A nanobody against a Pseudomonadaceae ABC-type transport auxiliary lipoprotein

A proline, followed by a glycine in a surface loop, marks this site on an ABC-type transport auxiliary lipoprotein component domain-containing protein from Pseudomonadaceae. The binder is a nanobody (VHH) of 122 residues. All structures and binding effects described here are computed, and only experiment could confirm them.

Target sequence: MAFPRKIMLAAAVLLLAACRSDPIQFHTLSPTSTSAQSASAVQRGNVEVQIETISIPPQVDRQQIVVRQSDSSLAILEGHWWGASLVDEMRSALAQQLPDQGAARKVSVRLDVQRLDSLPGQYALIDVNWRLRDLDTDARPLLYCRSRLQTAAGVSIDEIVIAHQQNLRQLAAEITQAASNTAWRCSSSS

Starting binder: QVQLVESGGGLVQAGASLRLSCAASGSFISSPLFVRGWYRQAPGKQRELVAAILTAYGEENYADSVKGRFTISRDRAKNMVYLQMNSLKPEDTAVYYCNFGNFIDSDLNISWGQGTQVTVSS

Numbering runs sequentially along each chain rather than by an antibody scheme. At the outset, binder Val35 rests on target Pro120 and Val155, while framework Tyr39 hydrogen-bonds to target Glu159 and the Val155 backbone. CDR2 lies along target Gly121 and Gln122, and CDR3 reaches the target's Asp22. Each candidate alters the parent sequence, meaning the best binder so far, and is compared with it.

The first candidate carries p.Glu59Ile, at a CDR2 glutamate with no lasting target contact. Predicted binding is severely impaired, and the variant has no reliable pose. Contacts do not explain this, though a branched hydrophobic residue may suit the loop poorly.

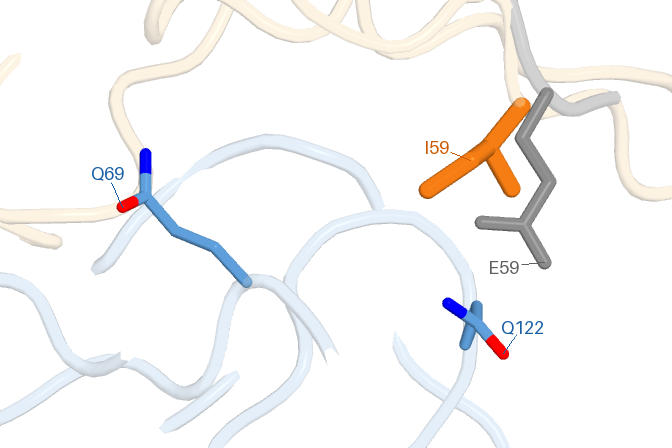
The p.Glu59Ile variant overlaid on the parent pose near target Gln69 and Gln122, with the old side chain gray, the new one orange and target residues blue. Here and below, any dashes link polar atoms that lie close in one sampled model; the description keeps to bonds found in a majority of the models.

The next combines p.Leu33Met, p.Asp105Phe and p.Ser106Asn. Leu33 in CDR1 grazes target Gln69 and Ala75; in CDR3, Asp105 lies near the like charge of target Asp22, and Ser106 rests against that residue. One would expect this variant to bind far more weakly than the parent sequence. It finds no dependable placement, and the blame cannot be divided among the changes.

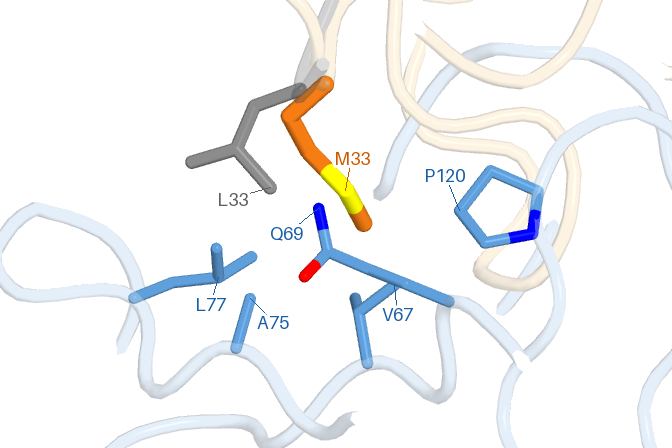
The p.Leu33Met change overlaid on the parent pose, with target Gln69, Ala75 and Leu77.

Another candidate joins p.Pro32Ala, p.Leu33Asn and p.Asp107Ile. The two CDR1 residues brush target Gln69, Leu33 also brushing Ala75, while Asp107 in CDR3 sits close to target Asp22. The computed effect on binding is a large reduction, with no settled pose. Any relief of charge repulsion may be outweighed by disturbance to the loops.

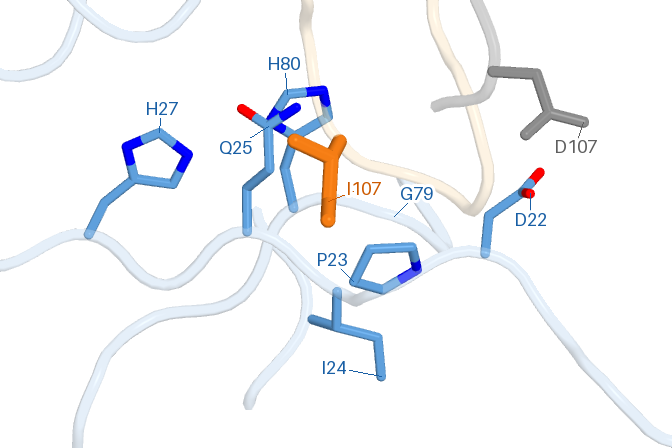
The p.Asp107Ile change overlaid on the parent pose, with target Asp22, Pro23 and His80.

The change p.Leu108Tyr replaces a CDR3 leucine that makes no steady contact with the target. In the model, it appears to compromise binding. The tyrosine finds no partner either, so the cost may lie in how the loop accommodates a larger ring.

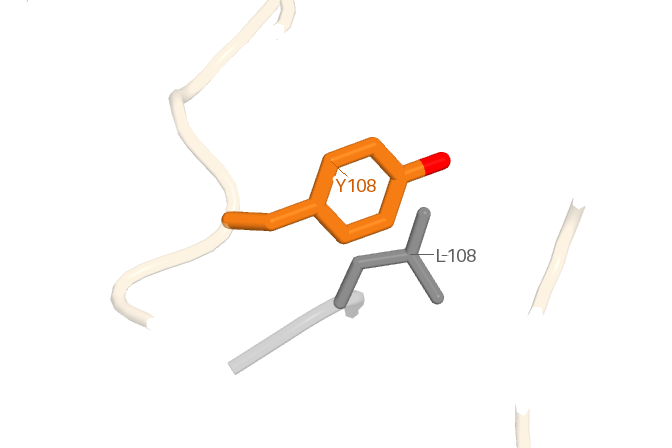
The p.Leu108Tyr change, with the parent overlaid on the new pose and no target residue near enough to draw.

In CDR1, p.Val35Ala shortens the side chain that lies against target Pro120 and Val155. The variant loses predicted affinity. Alanine still meets Val155 but no longer reaches Pro120, suggesting that valine's branches are needed to span these nonpolar residues.

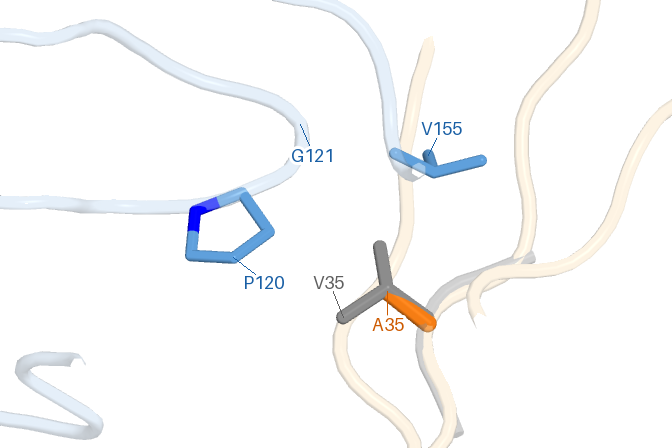
The p.Val35Ala change beside target Pro120, Gly121 and Val155.

With p.Asp105Thr, a neutral residue replaces the CDR3 aspartate near target Asp22. Modelled binding is sharply impaired, and no trustworthy pose emerges. Removing a repulsion should help on electrostatic grounds, so the aspartate may have another role, perhaps in shaping CDR3.

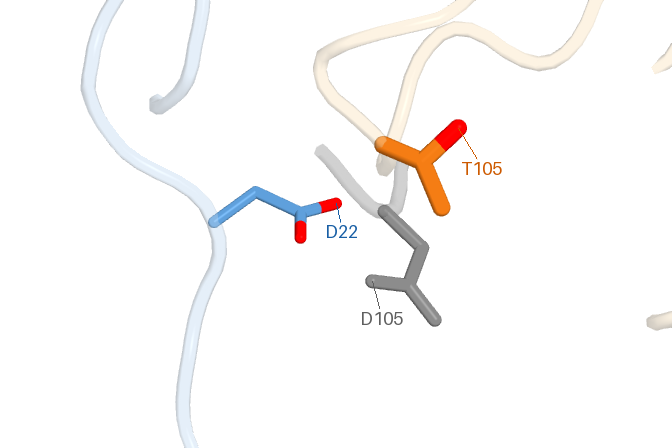
The p.Asp105Thr change with target Asp22.

The change p.Gly37Val adds a side chain where CDR1 only skims target Val155. One would expect much weaker binding than from the parent sequence. The variant cannot be placed with confidence, plausibly because there is no room for a branched side chain here.

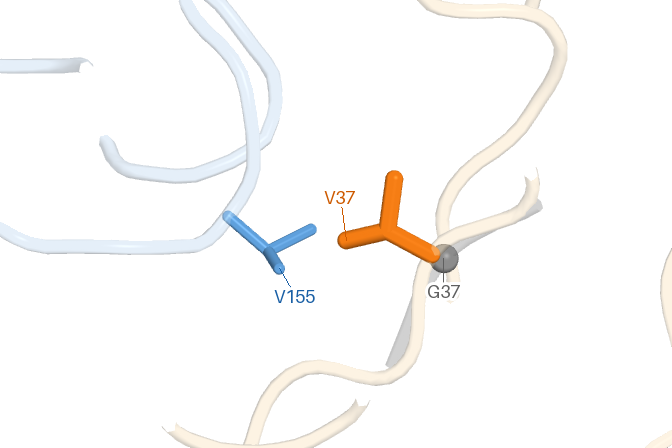
The p.Gly37Val change overlaid on the parent pose, with target Val155.

The following candidate brings together p.Ala56Glu, p.Phe103Ile and p.Asp107Arg. Ala56 in CDR2 has no regular target partner, Phe103 in CDR3 lies against target Leu77, Pro120 and Ile157, and Asp107 faces target Asp22. The predicted effect on binding is an improvement, and all three changes enter the parent sequence.

The pose shifts. Glu56 makes no steady contact, Ile103 keeps only Leu77, and Arg107 hydrogen-bonds to the backbone of target Pro23. Binder Leu33 settles on target Gln69, and binder Glu59 and Asn61 gain hydrogen bonds involving backbone atoms with target Gln122 and Ala153, respectively. Binder Leu49 leaves target Gly121. Reversing the charge near Asp22 is chemically reasonable, but no single change can be credited.

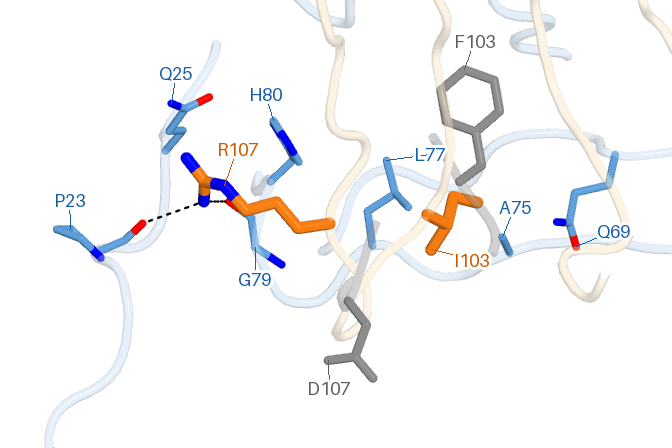
The p.Phe103Ile and p.Asp107Arg changes, with the parent overlaid on the new pose, near target Pro23, Leu77 and His80.

In this new parent sequence, p.Leu108Tyr meets different surroundings, because the leucine now packs against target Pro120 and Ile157. The change appears to compromise predicted binding severely, leaving no reliable pose. A ring that is already unwelcome away from the target probably fits even less well against this patch.

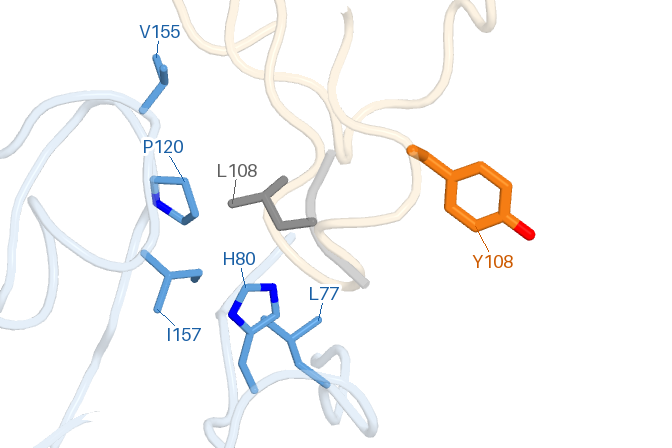
The p.Leu108Tyr change overlaid on the parent pose, with target Pro120, Val155 and Ile157.

The change p.Val35Ala also returns, with the valine still bridging target Pro120 and Val155. The variant again loses computed affinity. Alanine retains only Val155; binder Tyr57 gains contact with target Gln69, but binder Asn61 loses its hydrogen bond to the target's Gly121 backbone. The same loss in both poses strengthens the inference that covering Pro120 matters.

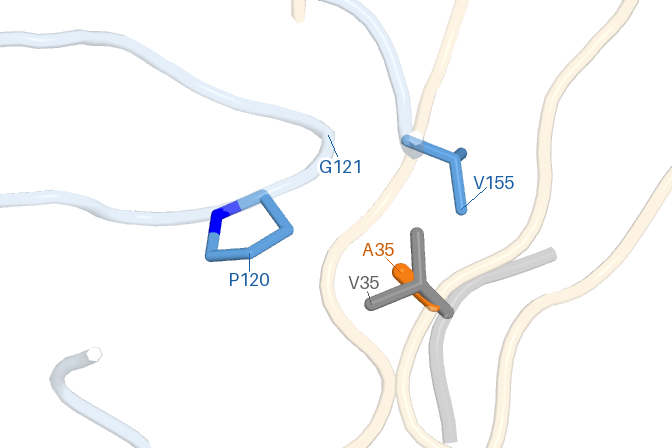
The p.Val35Ala change in the newer parent, beside target Pro120, Gly121 and Val155.

A further candidate combines p.Tyr57Ala, p.Asn99Ser and p.Ile103Lys. Tyr57 in CDR2 leans on target Ser70; in CDR3, Asn99 grazes target Val155 and Ile103 meets target Leu77. Predicted binding is greatly impaired, with no convincing placement. A charge beside the nonpolar Leu77 is one possible cause, though it is not tested alone.

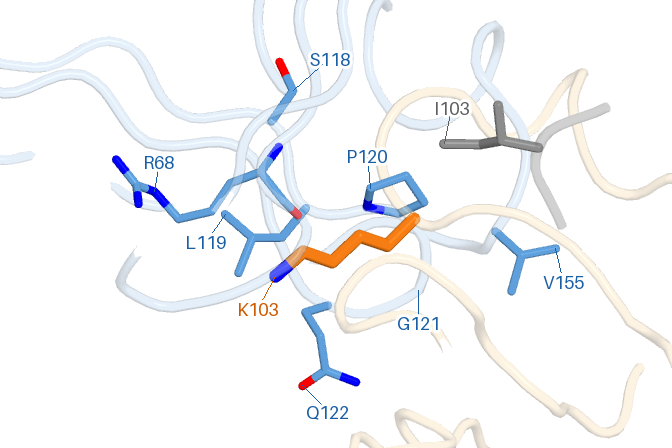
The p.Ile103Lys change overlaid on the parent pose, with target Leu119, Pro120 and Val155.

The change p.Arg107Lys keeps the positive charge on the residue that hydrogen-bonds to the target's Pro23 backbone. One would expect this variant to bind more weakly than the parent sequence. Lysine trades that bond for a salt bridge with target Asp22, and binder Leu33 gains contact with target Pro120. Charge alone thus seems insufficient, and arginine's broad guanidinium group may serve better by offering more hydrogen-bond donors.

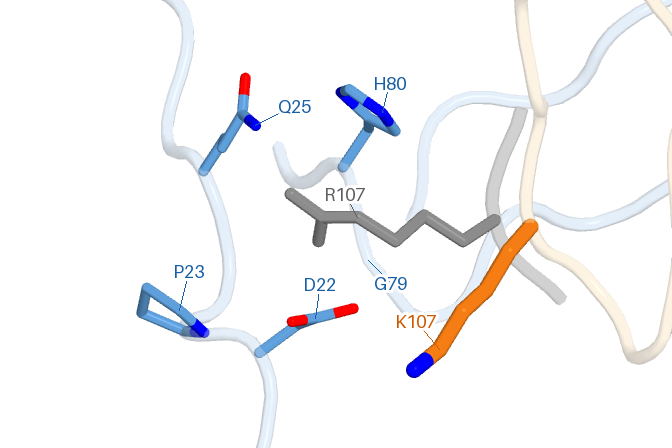
The p.Arg107Lys change with target Asp22, Pro23 and Gln25.

With p.Leu108Asn, a polar amide replaces the leucine lying on target Pro120 and Ile157. The modelled effect is a steep reduction in binding, and the pose becomes uncertain. Together with the tyrosine results, this suggests that both the shape and the nonpolar character of leucine count.

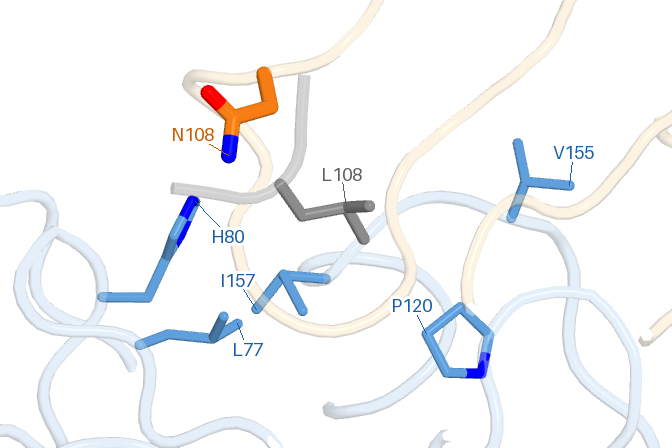
The p.Leu108Asn change overlaid on the parent pose, with target Pro120, Val155 and Ile157.

In CDR1, p.Phe34Ile replaces an aromatic residue that has no persistent target contact. It appears to boost predicted binding and joins the parent sequence. The isoleucine makes no steady contact either, so the gain is unexplained at the interface and may reflect the conformation of the loop.

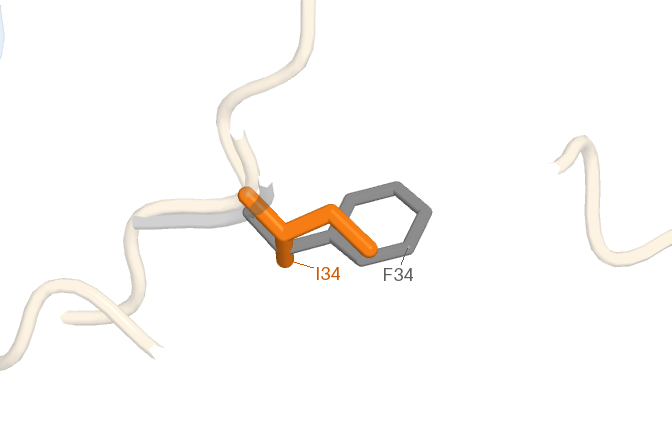
The p.Phe34Ile change, with no target residue near enough to draw.

The next candidate alters CDR3 with p.Ile103Asp, p.Ser106Ile and p.Leu108Tyr. Ile103 touches target Leu77, and Leu108 covers target Pro120 and Ile157. Ser106 now rests on target Glu78 and forms main-chain hydrogen bonds with it and Gly79. The variant loses much of its predicted affinity and has no dependable pose. Tyr108 alone is costly in earlier candidates, so little can be concluded about the other two changes.

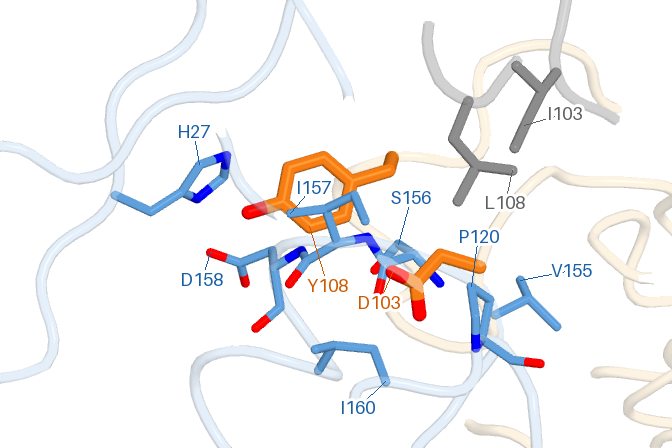
The p.Leu108Tyr and p.Ile103Asp changes overlaid on the parent pose, with target Pro120, Ile157 and Asp158.

The change p.Tyr57Ser removes a CDR2 ring that lies against target Ser70 and Asp71. Computed binding is improved, and the change is retained. Serine keeps the Ser70 contact and pairs its backbone with that of target Gln69. Binder Ile34 and Glu56 also meet Gln69, and binder Ala52 gains a backbone hydrogen bond with target Gln122. Binder Leu33 leaves Gln69, while binder Asn61 gives up its packing on target Gly121 and its bond to Ala153. The smaller residue probably lets CDR2 approach the target strand more closely, although alanine here, in company with two other changes, fares poorly.

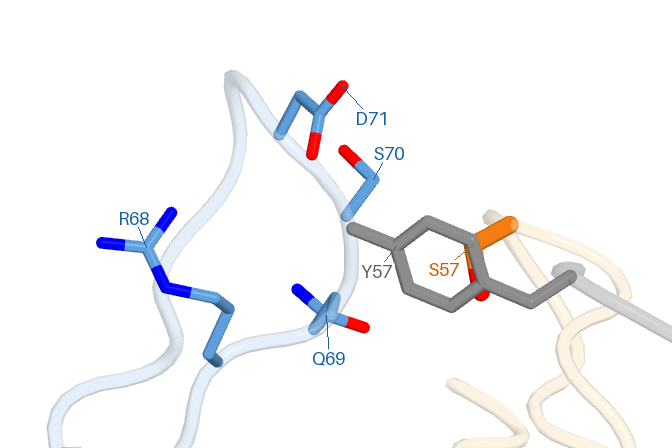
The p.Tyr57Ser change with target Arg68, Gln69, Ser70 and Asp71.

This candidate is the best overall, with a confidently modelled interface and predicted binding far better than that of the starting binder. It carries p.Phe34Ile, p.Ala56Glu, p.Tyr57Ser, p.Phe103Ile and p.Asp107Arg.

Final binder: QVQLVESGGGLVQAGASLRLSCAASGSFISSPLIVRGWYRQAPGKQRELVAAILTESGEENYADSVKGRFTISRDRAKNMVYLQMNSLKPEDTAVYYCNFGNIIDSRLNISWGQGTQVTVSS

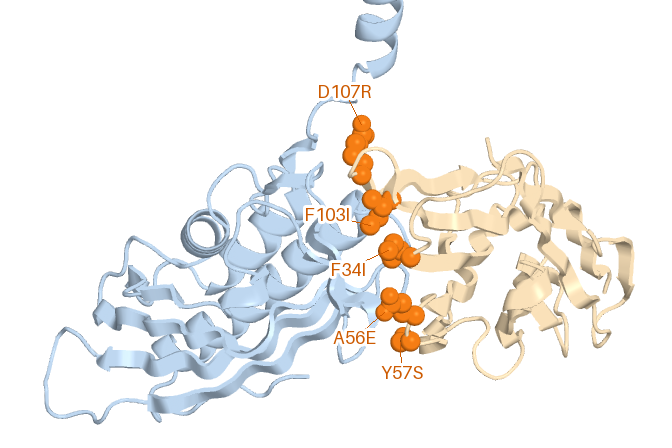
The final complex, with the target pale blue, the binder pale orange and side chains that differ from the start as orange spheres.

Against this target, the predictions favor aliphatic side chains on the nonpolar patch: binder Val35 across target Pro120 and Val155, Leu108 on target Pro120 and Ile157, and Ile103 on target Leu77. Polar contacts surround this core. Binder Tyr39, never varied, bonds to target Glu159 and the Val155 backbone, while CDR2 engages target Gly121 and Gln122, with a small serine at binder position 57 beside target Gln69. Arginine is preferred to lysine at binder position 107, and in the final model it forms a salt bridge with target Asp22 and lies against Gln25, Gly79 and His80. Isoleucine is preferred to phenylalanine at binder position 34.

The predictions disfavor shrinking binder Val35, enlarging Gly37, and putting an aromatic or polar residue at position 108. Charges at position 103 are suspect, though never tested alone. Binder Glu59 and Asp105 are best kept, even though the first starts without a partner and the second still faces a like charge.